# Substitutions in an antibody Fv against glycine cleavage system H protein

The target was glycine cleavage system H protein from *Methylophaga lonarensis*.

Target sequence: MAECEVHENPEQLKYTTQHLWLEQQAGDVWKLGITEFAQDQLGDLVYVTLPSLGEVYSEGAIVAVLESVKSATEITLPFTGTVTMINQELADRPELINQEPYEGGWLFSVSPKQQTDMQQFLSAADYDALLDA

Starting Fv, numbered sequentially along each chain: VH: DVQLQESGPSLVKPSQTLSLTCSVTGDSITSGDWSWIRKFPGNRLEYMGFVNTGGTSYYNPSLKSRISITRDTSKNQYYLDLNSVTTEDTATYYCANNNFIYWGQGTLVTVSA VL: DIVLTQSPATLSVTPGNSVSLSCRASQSVGILVHWYQQKSHESPRLLIKYADTLMSGIPSRFSGSGSGTDFTLSINSVETEDFGMYFCQQIVEDHITFGGGTKLEIK

Predicted complex (target, then binder):
């Protein structure tokens, strides 16, 4: 069985052990989504609940819910921060998460309360190693 | 108590490379993200880019291949290089951290033949 | 490019009166708007981050509001130290832009 099907995990991103990716942007803002691996594990998504714009969420708080026909998966925030933008297209096109997990399938952006929290996440290489079964 | 100070030439000729230094005191540059901003005559501000804690640089797309932002962690400095300048690059150049709380005092660079 | 249009370009006010400065984005920017004050011969000073969050050390007479495309900086009871330039900034991805500024001057 092939666990390392190559949809490259982009090298410029950071990753979590819960299969989130994080993209640093200017102005102390980070864009978040789920990895190619995570979207494949979840299957086809039909509905997405996104966080509230402008709200502060604590590390570990539920910030999104991804729903397939079979189940709902809760996304927790890996650091404390303020939601600065949400992907409104997902209301009409949740399949973007499956089709373009690193591009049009992004979920929301967050500004961290503490910049030092952003030093804890995995490089693409370390995330690849995590996926190695 | 982070402080930033720009240094470099005040006059650059067209087609040359504009090179500026930002000296950071009060914190290690490896602990933050550091940016360059410029203000043109007429009060128009332009964000130029930043270098992150790992040394990776991100640039304003409008500056594309003309810009380079680098750092020297042993000197606690980061740098702006802007290639192939024209008179339209005349501006006051500021260094700032990437959440825009700490700014240098700015340095005027004139591009003139 | 996301264009930020600030209005008015110049605002004349008598100290003690209140004012509002407008910043309009050409497309939605969520709450990714910052406001700056810049006085003559000084660097910009961050007043408000993310549309409405007042920075530490900024007087409470300053406030911000808005989301999406329309943003407002309000100054309640303008003081003589408030005169200068005010800029809005949007921070969507790596395509950061600034407004053209509003000059706040004594009437």
């Amino acid at each position: 069985m092939a666990e390392c099907e190559v949809h490259e995990n982009p090298e410029q991103l950071k990753y979590t052990t819960q299969h989130l990716w994080l993209e640093q942007q200017a102005g102390d803002v980070w864009k978040l989504g789920i990895t190619e691996f995570a979207q494949d594990q979840l299957g086809d998504l039909v509905y997405v609940t996104l966080p509230s714009l402008g709200e502060v969420y604590s590390e570990g708080a539920i910030v999104a819910v991804l729903e397939s026909v079979k189940s709902a998966t809760e996304i927790t925030l890996p650091f404390t921060g303020t939601v600065t933008m949400i992907n409104q297209e997902l209301a009409d096109r949740p399949e973007l998460i499956n089709q373009e997990p690193y591009e049009g399938g992004w979920l929301f952006s967050v500004s961290p309360k503490q910049q030092t929290d952003m030093q804890q996440f995995l490089s693409a290489a370390d995330y690849d190693a995590l996926l190695d079964a | 108590d982070v402080q930033l100070q720009e240094s470099g030439p005040s006059l650059v000729k067209p087609s040359q490379t504009l090179s500026l230094t930002c000296s950071v005191t009060g914190d290690s540059i490896t602990s933050g993200d550091w940016s360059w901003i410029r203000k043109f005559p007429g009060n128009r501000l332009e964000y130029m880019g930043f270098v992150n804690t790992g040394g990776t640089s991100y640039y304003n797309p409008s500056l594309k291949s003309r810009i380079s932002i680098t750092r020297d962690t042993s000197k606690n400095q980061y740098y702006l290089d802007l290639n192939s300048v024209t008179t339209e690059d005349t501006a006051t150049y500021y260094c700032a951290n990437n959440n825009f709380i700490y700014w240098g005092q700015g340095t005027l660079v004139t591009v003139s033949a | 490019d996301i264009v930020l249009t600030q209005s008015p370009a110049t605002l004349s006010v008598t100290p003690g009166n209140s004012v509002s400065l407008s910043c309009r984005a050409s497309q939605s920017v969520g709450i990714l708007v910052h406001w700056y004050q810049q006085k003559s011969h000084e660097s910009p000073r961050l007043l408000i981050k993310y549309a409405d969050t007042l920075m530490s050390g900024i007087p409470s007479r300053f406030s911000g509001s808005g989301s999406g495309t329309d943003f407002t900086l309000s100054i309640n009871s303008v003081e003589t130290e408030d005169f200068g330039m005010y800029f809005c900034q949007q921070i969507v991805e790596d395509h950061i832009t600034f407004g053209g500024g509003t000059k706040l001057e004594i009437k």

None of these binders was made or assayed; all structures and effects on binding are predictions.

## Heavy Phe50→Thr and heavy Phe100→Gln

Heavy Phe50→Thr (CDR-H2) with heavy Phe100→Gln (CDR-H3) was predicted to impair binding severely, and the starting design remained the running best. Heavy Phe50 had rested against target Gln24, Gln25 and Ala26, and heavy Phe100 against target Gly27. The variant could not be placed reliably, perhaps because smaller polar side chains cannot cover this stretch as flat rings do.

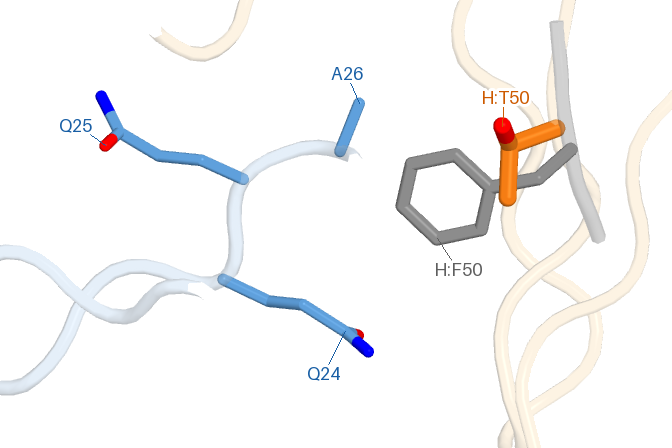
Heavy Phe50→Thr, laid onto the earlier pose, by target Gln24, Gln25 and Ala26 (old side chain gray, new orange, target blue). Here and below, any dashes link polar atoms that lie close in one sampled model; the description keeps to bonds found in a majority of the models.

## Light Gly30→Val and light Ile31→Phe

The CDR-L1 pair, light Gly30→Val and Ile31→Phe, underperformed in silico and was dropped. Light Val30 took up the contact with target Leu53, while light Phe31 moved to target Gly54 and Thr82, losing the packing and backbone hydrogen bond at target Thr84. Heavy Asn52 also lost its hydrogen bond to target Gln24. Enlarging both neighbors may have shifted the Fv, but neither substitution could be blamed alone.

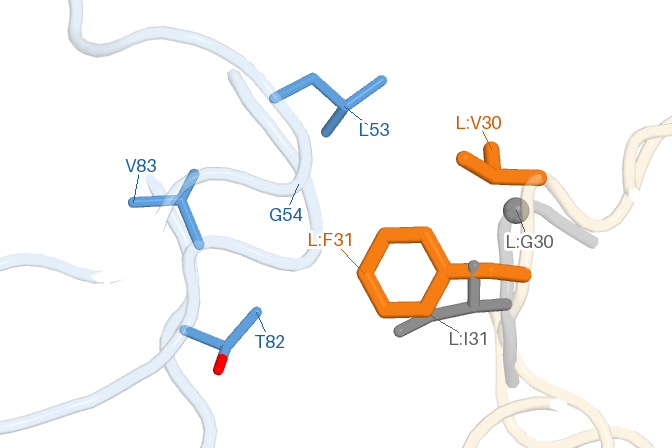
Light Gly30→Val and Ile31→Phe near target Leu53, Gly54, Thr82 and Val83, with the old binder laid onto the new pose.

## Heavy Asn99→Phe and light Ile31→Val

Combining heavy Asn99→Phe (CDR-H3) with light Ile31→Val greatly impaired predicted binding, and neither was kept. Heavy Asn99 had touched target Asp28, and light Ile31 target Leu53 and Thr84. No dependable pose emerged; a hydrophobic ring beside a carboxylate and reduced CDR-L1 packing were both plausible causes.

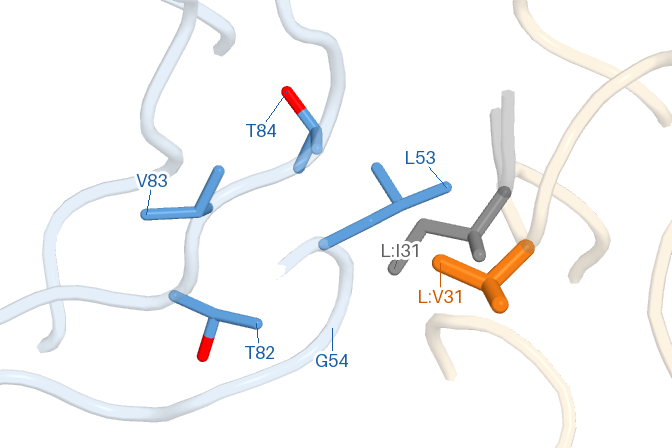
Light Ile31→Val beside target Leu53, Gly54 and Thr82 to Thr84.

## Light Ile91→Val

Light Ile91→Val (CDR-L3) left predicted binding about level and was not adopted. Isoleucine had only grazed target Ala26 and Gly27, and valine still grazed Ala26, so the missing methyl group apparently contributed little. Light Glu93 also stopped packing against target Gln25.

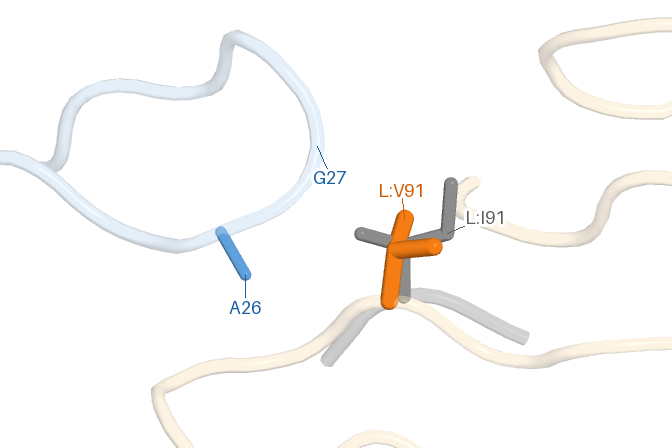
Light Ile91→Val near target Ala26 and Gly27.

## Light Tyr50→Val and light Glu93→Gln

With light Tyr50→Val (CDR-L2) and Glu93→Gln (CDR-L3), the Fv underperformed heavily in silico, leaving the running best unchanged. Light Tyr50 had packed against target Thr84 and Ser111 and hydrogen-bonded to Ser111 and the Gly27 backbone. Light Glu93 had formed a salt bridge with target Lys31. Valine lacks the ring and hydroxyl, and glutamine the charge, which may explain why the variant had no settled pose.

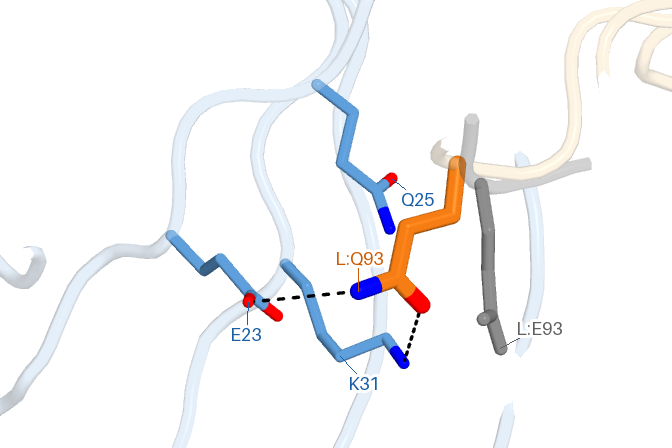
Light Glu93→Gln near target Glu23, Gln25 and Lys31.

## Light Gly30→Phe and light Glu93→Gly

Light Gly30→Phe with light Glu93→Gly made no appreciable difference in silico and was set aside. The new ring packed against target Leu53 and Met85, which glycine had only brushed, while light Gly93 gave up the salt bridge to target Lys31. Gain and loss may have canceled, or both may have been small. The bridge was evidently dispensable here, pointing toward light Tyr50 as the costlier loss in the preceding trial.

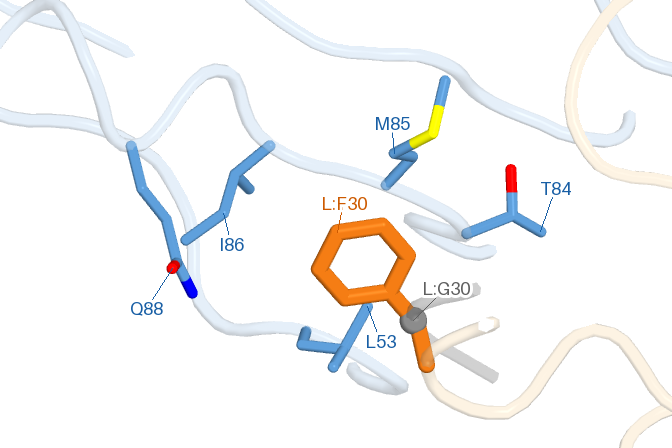
Light Gly30→Phe near target Leu53, Thr84, Met85, Ile86 and Gln88.

## Heavy Asn98→Met and light Ile91→Trp

Predicted binding fell sharply with heavy Asn98→Met (CDR-H3) and light Ile91→Trp, and both were discarded. Heavy Asn98 had packed on target Ala26 and shared a backbone hydrogen bond with target Gly27, and light Ile91 lay near the same residues. The variant's placement was uncertain, but larger side chains may have crowded this turn.

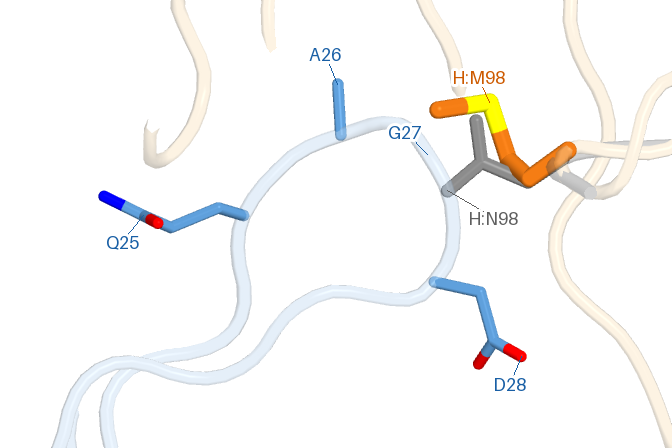
Heavy Asn98→Met, laid onto the earlier pose, beside target Gln25 to Asp28.

## Heavy Asp33→Gly and heavy Gly54→Asn

Heavy Asp33→Gly (CDR-H1) with heavy Gly54→Asn (CDR-H2) outperformed the starting design in silico and became the running best. Heavy Asn54 hydrogen-bonded to the backbone of target Glu11, Gln12 and Leu13, where glycine had made no steady contact. An amide suits such exposed loop backbone.

Heavy Gly33 lost the aspartate's hydrogen bond to target Gln24, but heavy Thr53 gained a backbone bond to that residue, and heavy Thr56 reached target Gln12. Light Ile31 lost its packing on target Leu53 and Thr84. The pair seemed to reseat the Fv toward CDR-H2, though their separate contributions were unresolved.

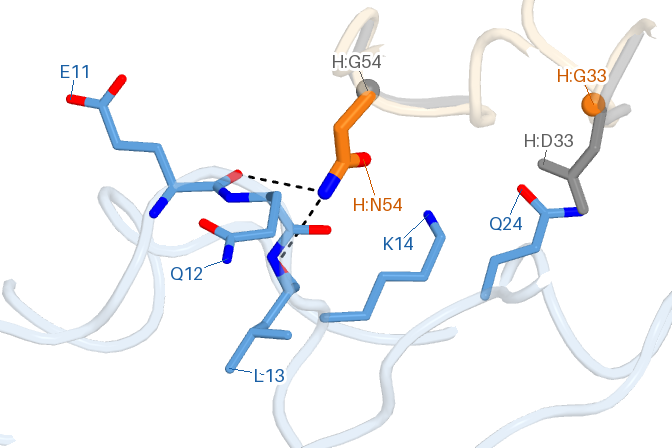
Heavy Asp33→Gly and Gly54→Asn by target Glu11 to Lys14 and Gln24, with the old binder laid onto the new pose.

## Heavy Phe50→Tyr and heavy Thr56→Val

The CDR-H2 substitutions heavy Phe50→Tyr and Thr56→Val underperformed by a wide margin in silico and were not retained. No reliable pose replaced the contacts of heavy Phe50 with target Gln24 to Ala26 and of heavy Thr56 with target Gln12. Position 50 may need a close, nonpolar fit that neither threonine nor tyrosine offers, although both were tried alongside another substitution.

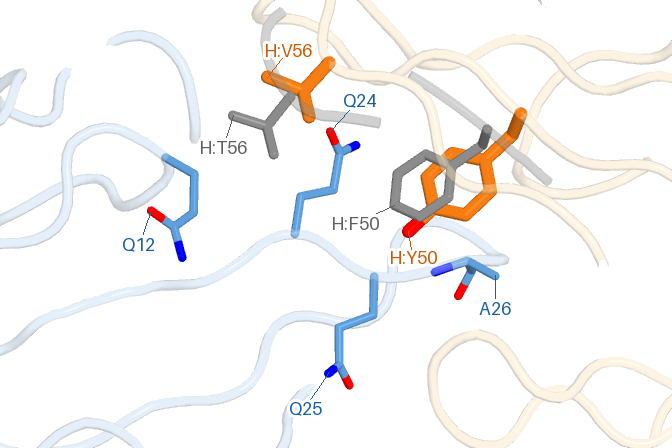
Heavy Phe50→Tyr and Thr56→Val near target Gln12, Gln24, Gln25 and Ala26.

## Heavy Thr53→Val and light Thr53→Glu

Heavy Thr53→Val (CDR-H2) with light Thr53→Glu (CDR-L2) was predicted to improve binding, and both were carried forward. Heavy Val53 kept the contact with target Lys14 and the backbone bond to target Gln24, and added packing against target Gln24, Trp30 and Met118. Exchanging a hydroxyl for a methyl suits this largely nonpolar patch. Light Glu53 only skimmed target Thr82, making the valine the likelier contributor.

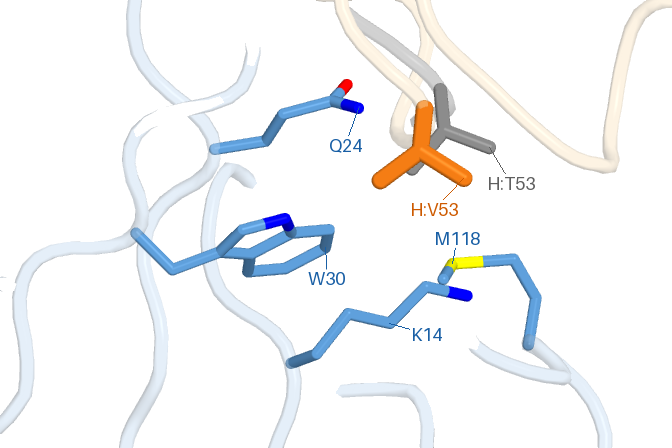
Heavy Thr53→Val among target Lys14, Gln24, Trp30 and Met118.

## Heavy Tyr58→Arg and light Ile91→Val

Heavy Tyr58→Arg (CDR-H2) with light Ile91→Val performed on a par with the running best in silico and did not replace it. Arginine exchanged the tyrosine's hydrogen bond to target Glu23 for a salt bridge, perhaps an even trade once desolvation was paid for. Light Val91 made no steady contact, and new contacts between light Asp94 and target Ala26 brought no evident net gain.

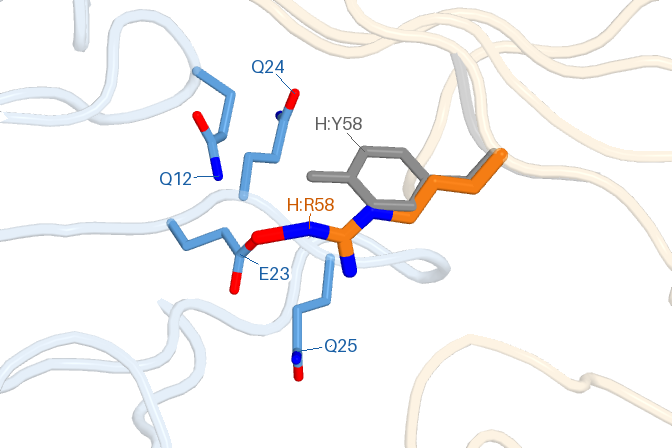
Heavy Tyr58→Arg near target Gln12, Glu23, Gln24 and Gln25.

## Heavy Gly32→Asn and light Asp94→Asn

Predicted binding improved with heavy Gly32→Asn (CDR-H1) and light Asp94→Asn (CDR-L3), giving a new running best. Heavy Asn32 hydrogen-bonded to target Gln24, which glycine had only brushed, and touched target Gln115. Light Asn94 packed against target Gln25 and Ala26 and bonded to the Ala26 backbone, where aspartate had lacked steady contact. Neutral amides plausibly suit this acidic target, but either substitution could have supplied the gain.

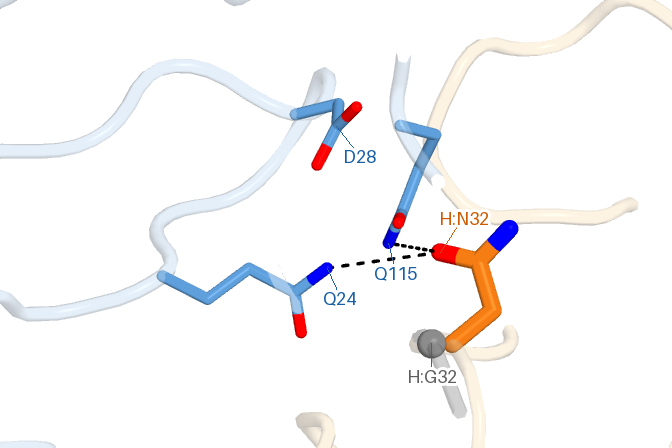
Heavy Gly32→Asn near target Gln24, Asp28 and Gln115.

## Light Ile31→Phe

Light Ile31→Phe, tried alone, outperformed the running best in silico and was kept. Isoleucine had by now only grazed target Gly54, whereas the ring packed against target Gly54 and Thr84, apparently filling a gap. Light Glu93 lost its salt bridge to target Lys31. The earlier setback with light Phe31 may therefore have reflected the accompanying light Val30 or the different seating of the Fv.

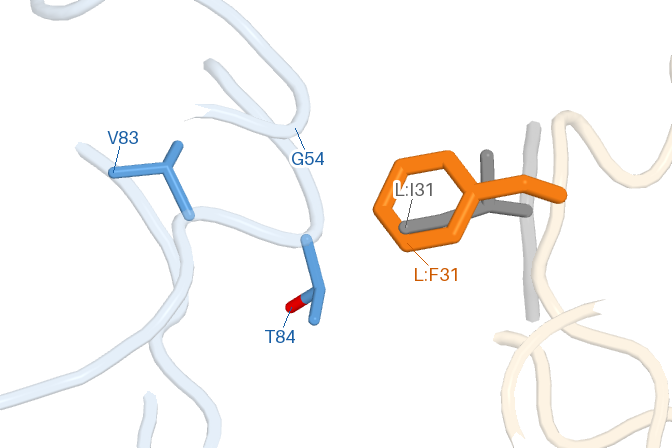
Light Ile31→Phe beside target Gly54, Val83 and Thr84.

## Heavy Val53→Ile and light Leu32→Phe

Heavy Val53→Ile with light Leu32→Phe (CDR-L1) was predicted to impair binding, so the running best stood. Heavy Ile53 held target Gln24 but lost target Lys14, Trp30 and Met118. Light Phe32 kept target Thr84 but lost Met85, and light Phe31 came off Thr84. Both larger side chains made fewer contacts, suggesting that these sites were already filled.

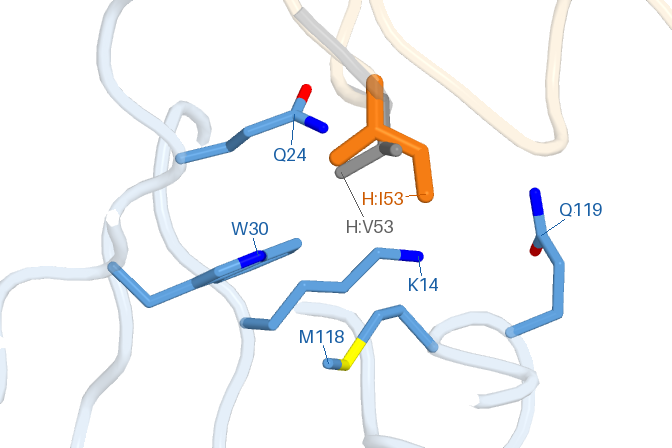
Heavy Val53→Ile near target Lys14, Gln24, Trp30, Met118 and Gln119.

## Final design and the target's preferences

The best design carried heavy Gly32→Asn, Asp33→Gly, Thr53→Val and Gly54→Asn, with light Ile31→Phe, Thr53→Glu and Asp94→Asn. It far outperformed the starting design in silico, and its interface was modeled with confidence.

Final sequence: VH: DVQLQESGPSLVKPSQTLSLTCSVTGDSITSNGWSWIRKFPGNRLEYMGFVNVNGTSYYNPSLKSRISITRDTSKNQYYLDLNSVTTEDTATYYCANNNFIYWGQGTLVTVSA VL: DIVLTQSPATLSVTPGNSVSLSCRASQSVGFLVHWYQQKSHESPRLLIKYADELMSGIPSRFSGSGSGTDFTLSINSVETEDFGMYFCQQIVENHITFGGGTKLEIK

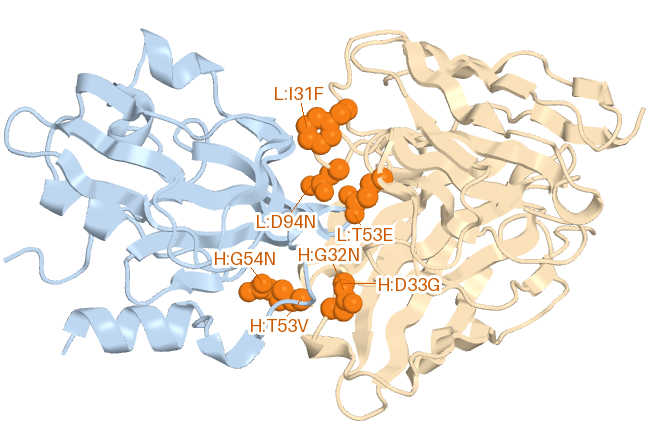
The final complex, with the target pale blue, the binder pale orange and side chains that differ from the start as orange spheres.

The predictions favored a close fit around target Gln24 to Asp28, provided by heavy Phe50, Asn52, Asn98 and Phe100 and by light Asn94. Beside this core, they favored a compact hydrophobe at heavy 53 against target Trp30 and Met118, and an amide at heavy 54 for the backbone of target Glu11 and Leu13. Heavy Asn32 was less certain, since its contacts were not steady in the final model. On the opposite flank, light Phe31, Leu32 and Tyr50 covered target Gly54, Thr84, Met85 and Ser111 with nonpolar surface and a hydrogen-bonding hydroxyl.

Salt bridges to target Glu23 and Lys31 offered no evident advantage. The predictions argued against replacing heavy Phe50, heavy Phe100 or light Tyr50, and against adding bulk at heavy 53, 98 and 99 or light 32 and 91, although each of these cautions rested on paired substitutions.